Reading mutations in a minibinder against a flavodoxin-like protein

The target is a flavodoxin-like domain-containing protein from the TACK group.

Target sequence: MNAIVIYSTYKSNTEKVAVAIADAAKCKAVKLTENFTSETLPLDGIDVVFLGTGIRGGEPYIELQNYLKSADLCEGKRFFLFMTWAGGGASNKLTYEVVKKALEAKGQRLEPDVFICLGQTFGFTHRGHPNDGDIAEAKKWVTEKLGVNT

Starting binder: QKPVKERPGESPLEYLVRYRLEKAAQVGGFPDPESRRFADEAMALVKKDPEKAKKLLKELYELKKKQVKEKGLEKDPRNAMILHILIEDED

The two are predicted to dock like this:
Amino acid sequence: MNAIVIYSTYKSNTEKVAVAIADAAKCKAVKLTENFTSETLPLDGIDVVFLGTGIRGGEPYIELQNYLKSADLCEGKRFFLFMTWAGGGASNKLTYEVVKKALEAKGQRLEPDVFICLGQTFGFTHRGHPNDGDIAEAKKWVTEKLGVNT
Amino acid sequence: QKPVKERPGESPLEYLVRYRLEKAAQVGGFPDPESRRFADEAMALVKKDPEKAKKLLKELYELKKKQVKEKGLEKDPRNAMILHILIEDED
């Protein structure tokens, strides 16, 4: 089963989780930047896509939104979302719905099982997050979704 | 800080706006009349027009960001916390 991690990160929190997922799945992690060109990342032969983002205003980062709008997502793939956040409110649910709608506009489906953990903000809010426990849970989540026996 | 819990029948968007406004108020985020007017207006709209309430919350964030910058208080921990609460969850 071939996987890929595609993520947007403004600091390092989402990237830390993305790298852990990619390591556990033995796959590439691809960072979405302002100038990312989706044609440089064909998804042929990929079975599972892990989409990663932080949250701003109850929305995924714009780089992920733009990627989902412009990319050829092909067919026959499973899409999962992972997020880092400061915790609180319903911004996680709102962000999930934005990604779900973006995939549905392309005829795809977002899996309902989401990974989320806290991320350190301002150098002092949720200090140390994502921590070793968060990373272990992310890796466990990915191996369960890929059907790998542990 | 006191938890701000979801209410029965409250939509995710209503909760998001109310959560941020209440959390920011708990840490003294709206001491000036202009910020308080934005916050009160946003709170009054949460139920009947939550999309507009969210837009007002975004305008309140921009106002606070401008105020903090004009006073040179970007590194003050309370102001940093207020801005974080208003803009939201982070990477």

All structures and outcomes here are computed rather than measured, with each mutation's effect inferred from how a structure prediction model rates the interface.

Problem. The starting binder is the first reference, the design to beat. What happens with serine in place of its Tyr19 and histidine in place of its Asp91?

Solution. The mutant ranks worse. In the reference, Tyr19 on helix 1 lies against target Gly88 and Gly89, while the terminal Asp91 hydrogen-bonds to the target backbone from Tyr10 to Asn13. The mutant cannot be placed reliably, and either loss could be responsible.

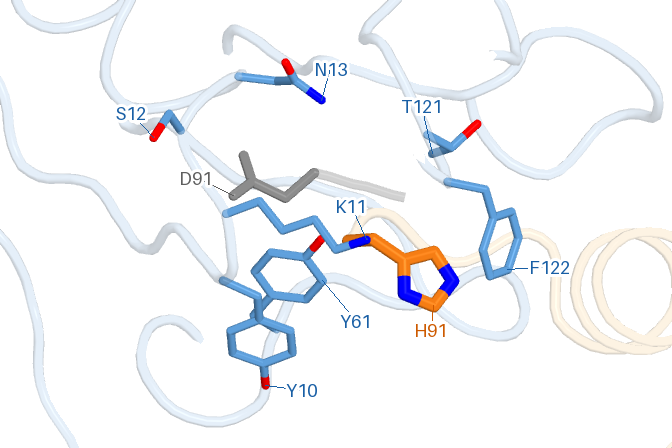
Histidine in place of Asp91 is overlaid on the reference pose near target Tyr10 to Asn13, with the old side chain gray, the new orange and target residues blue. Only one of the repeated predictions is pictured each time, with dashes for its possible hydrogen bonds; the text goes by what most predictions agree on, which may be fewer bonds.

Problem. How does proline in place of Leu13, on helix 1, fare?

Solution. The ranking hardly moves, so leucine stays. Leu13 rests on target Leu94, which proline only grazes, suggesting that this contact is dispensable.

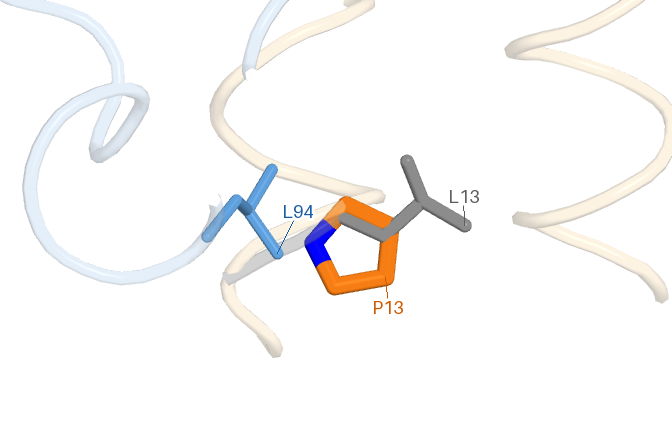
Proline in place of Leu13, beside target Leu94.

Problem. What about glycine in place of Tyr19, with leucine in place of Asp89?

Solution. The pair is expected to hurt. Glycine removes the ring covering the target's glycine loop. In the binder's tail, Asp89 touches target Ile55 and hydrogen-bonds to Ser91, a bond leucine's side chain cannot make. The mutant's pose is too uncertain to describe new contacts.

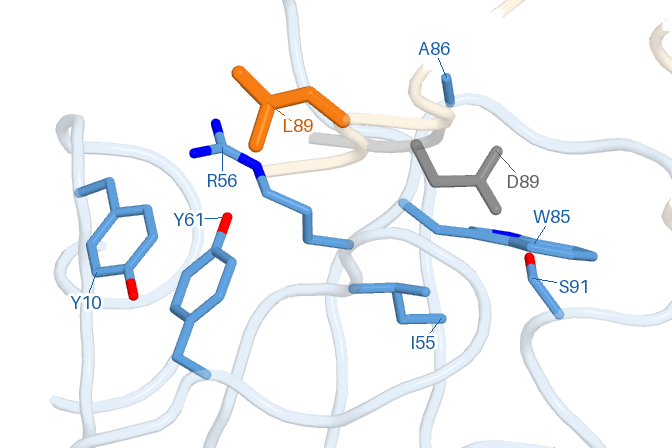
Leucine in place of Asp89, overlaid on the reference pose near target Ile55, Arg56 and Ser91.

Problem. What follows from glutamate in place of Leu16 and glycine in place of Glu88?

Solution. This mutant is a far better predicted binder and becomes the reference. On helix 1, Glu16 keeps leucine's contacts with target Ser91 and Leu94 and adds hydrogen bonds to the backbone of Ala90 and Ser91. A carboxylate plausibly suits this spot, where a target helix begins and backbone amides tend to be exposed. In the tail, binder Gly88 trades glutamate's contact with target Arg56 for a backbone bond to Gly57. This comparison alone cannot divide the credit.

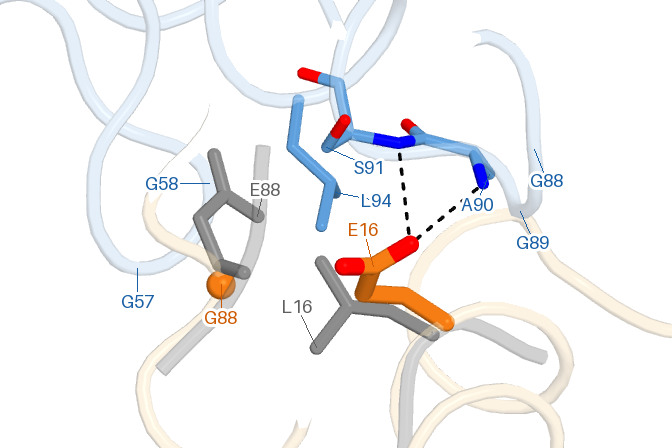
Glutamate in place of Leu16 and glycine in place of Glu88, with target Gly57, Ala90, Ser91 and Leu94.

Problem. Does serine in place of Ala80, on helix 4, matter?

Solution. The predicted effect is negligible, and alanine is retained. Both small side chains merely brush target Phe122.

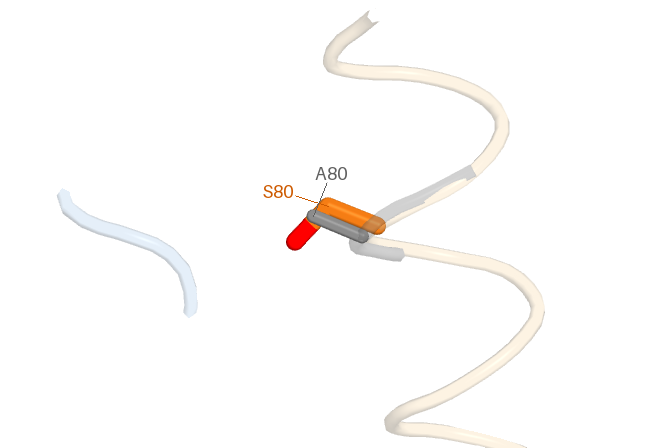
Serine in place of Ala80, with no target residue near enough to draw.

Problem. How does glutamate in place of the binder's Gly88 compare?

Solution. It ranks better and is carried forward. Glycine's backbone bond to target Gly57 gives way to contact with Ala86 and a hydrogen bond to the backbone of target Gly88. Binder Arg20, Lys54 and Tyr61 also gain hydrogen bonds, to target Gly88, Gly57 and Arg56 respectively. Only Glu16 now differs from the start, which isolates it as the source of the gain so far.

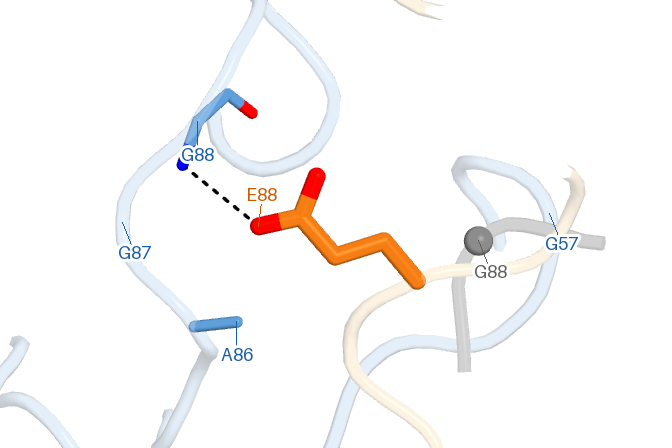
Glutamate in place of binder Gly88, near target Gly57, Ala86 and Gly88.

Problem. What is the effect of leucine in place of Tyr19 and threonine in place of Ile87?

Solution. The predicted effect is strongly negative. Leucine scarcely reaches target Gly88 and Gly89, whose exposed backbone probably suits a flat ring. In the tail, Ile87 nestles against target Arg56 and Gly57, whereas threonine makes just a backbone bond to Gly57. Neither mutation can be blamed alone.

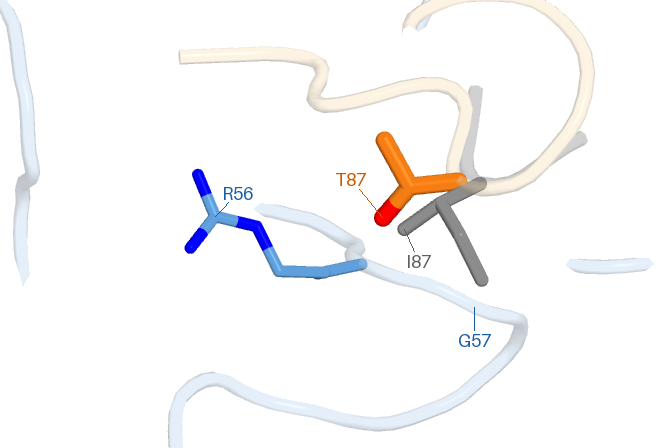
Threonine in place of Ile87, beside target Arg56 and Gly57.

Problem. Where does phenylalanine in place of Leu13 rank?

Solution. It ranks far worse. The ring still meets target Leu94, as leucine does, so that contact does not explain the drop. Binder Arg20, Lys54 and Tyr61 lose their hydrogen bonds to the target. Since proline is tolerated in the starting binder, added bulk may be the trouble, perhaps shifting the pose.

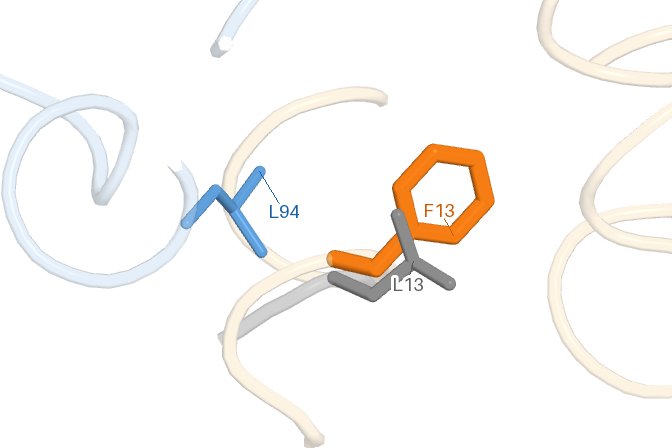
Phenylalanine in place of Leu13, next to target Leu94.

Problem. What does glutamine in place of Ala80 do?

Solution. The mutant is about level with the reference, which stands. Alanine sits against target Phe122 in this reference, while glutamine finds no lasting partner, so that contact appears to contribute little.

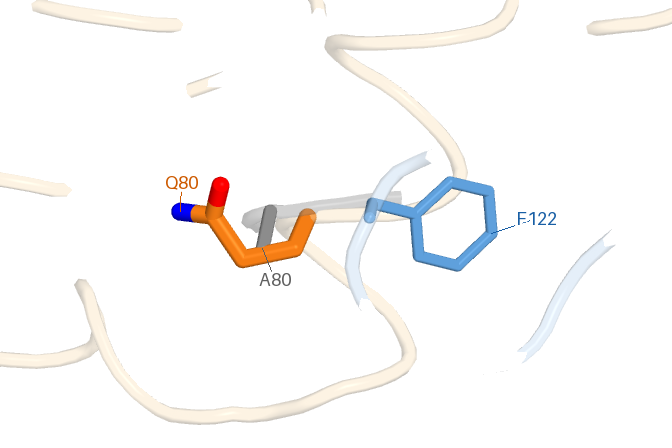
Glutamine in place of Ala80, with target Phe122.

Problem. How do tryptophan in place of Arg20 and lysine in place of Glu88 fare together?

Solution. They give a much poorer predicted binder. On helix 1, tryptophan touches target Gly88 but lacks arginine's hydrogen bond to its backbone. Lysine lies against target Gly57, giving up glutamate's hold on Ala86 and Gly88. Losing both polar links to this loop is a likely cause.

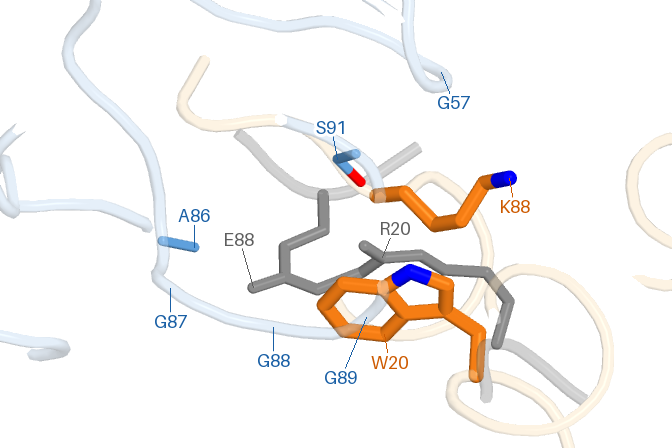
Tryptophan in place of Arg20 and lysine in place of Glu88, near target Gly57, Ala86 and Gly88.

Problem. And histidine in place of Glu88, by itself?

Solution. It is expected to hurt greatly. Histidine only skims the target loops around Gly57 and Gly88, without glutamate's hydrogen bond, and the bonds from binder Arg20, Lys54 and Tyr61 disappear too. With glycine also ranking below glutamate, the site seems to prefer a carboxylate.

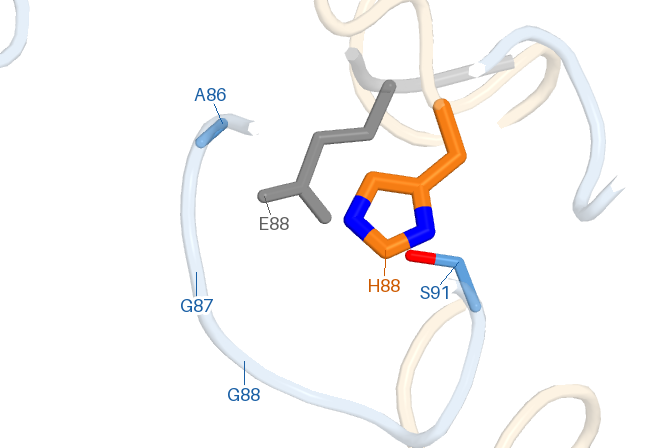
Histidine in place of Glu88, among target Ala86, Gly87, Gly88 and Ser91.

Problem. What comes of threonine in place of Met81, on helix 4?

Solution. The ranking is essentially unchanged, and methionine stays. Met81 leans on target Phe122, which the shorter threonine hardly reaches. Again, this patch seems to matter little.

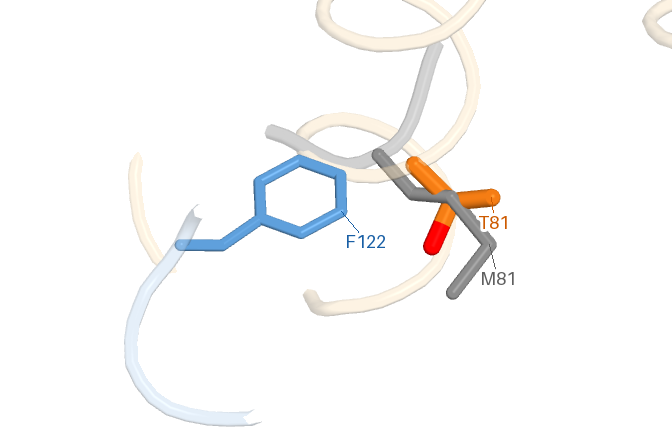
Threonine in place of Met81, near target Phe122.

Problem. How does the binder respond to valine in place of Leu13 and glutamate in place of Arg20?

Solution. The mutant is far inferior by the score. Valine largely lets go of target Leu94, and Glu20 has no stable target contact where arginine bonds to the backbone of target Gly88. Proline loosens the same Leu94 contact without penalty, so suspicion falls on the charge reversal, though it is not tested alone.

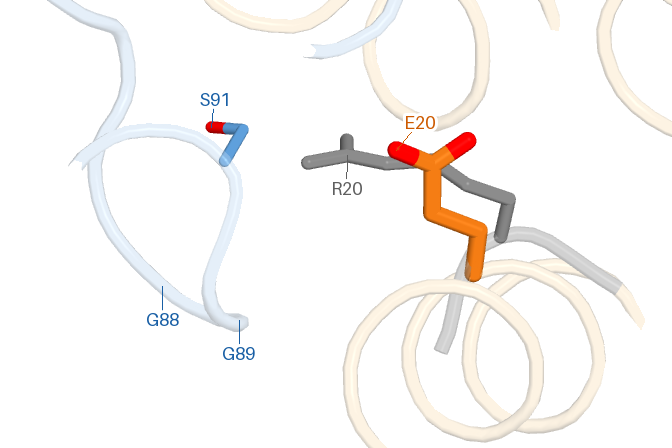
Glutamate in place of Arg20, with target Gly88, Gly89 and Ser91.

Problem. What results from tyrosine in place of Pro12 and serine in place of Tyr19?

Solution. This helix 1 pair ranks much worse. Tyr12 extends proline's contact with target Lys93 to Ala90 and Leu94, but Ser19 keeps only a glancing touch on target Gly89. Binder Arg20 and Lys54 also lose their bonds to the target backbone. Removing Tyr19's ring may be the cause, although bulk at position 12 could contribute.

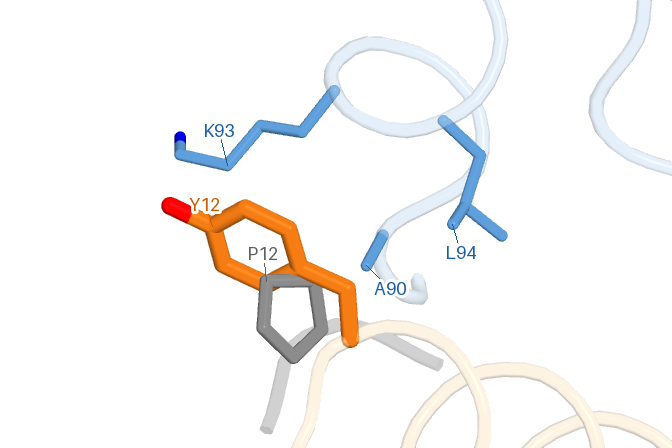
Tyrosine in place of Pro12, beside target Ala90, Lys93 and Leu94.

Problem. What about histidine in place of Lys54, on helix 3?

Solution. The predicted effect is positive, and the mutant becomes the reference. Lys54 bonds to the backbone of target Gly57 and forms a salt bridge with Glu59, whereas histidine only lightly touches target Gly57 and Leu94. Binder Lys58, a helical turn away, takes over both interactions and may be better placed to make them.

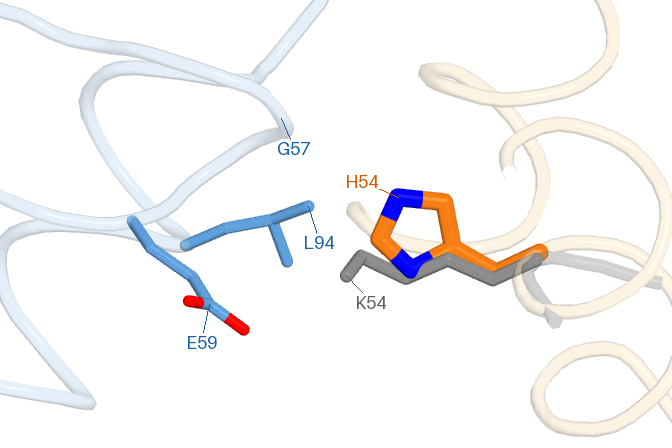
Histidine in place of Lys54, near target Gly57, Glu59 and Leu94.

The best design overall ranks far better than the start, with glutamate in place of Leu16 and histidine in place of Lys54.

Final binder: QKPVKERPGESPLEYEVRYRLEKAAQVGGFPDPESRRFADEAMALVKKDPEKAHKLLKELYELKKKQVKEKGLEKDPRNAMILHILIEDED

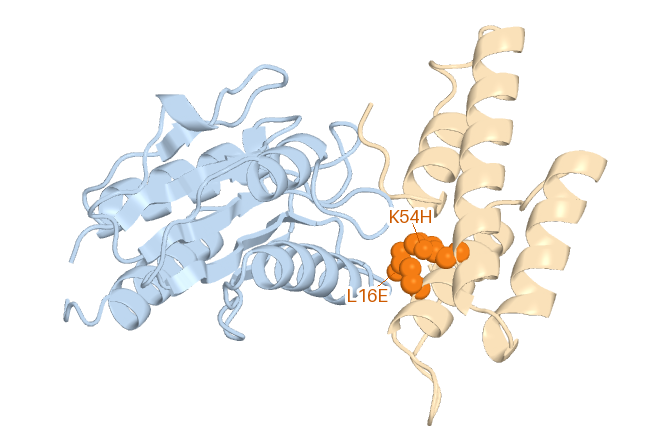
The final complex, with the target pale blue, the binder pale orange and side chains that differ from the start as orange spheres.

The predictions favor a binder that grips the exposed backbone of this target's loops. The clearest preferences are glutamate at binder position 16, bonding to target Ala90 and Ser91, and glutamate at 88, which in the final model bonds to target Ala86 and Ser91. Histidine is favored at 54, with binder Lys58 serving target Gly57 and Glu59.

A flat tyrosine ring at binder position 19 and a hydrogen-bonding arginine at 20 appear to suit target Gly88 and its loop. The evidence for them, and for keeping Ile87, Asp89 and Asp91 in the tail, comes only from paired mutations.

Binder positions 80 and 81, near target Phe122, tolerate the polar replacements tried. The predictions argue against phenylalanine at 13 and histidine or glycine at 88 and, less certainly, against lysine at 88 or giving up Tyr19 or Arg20.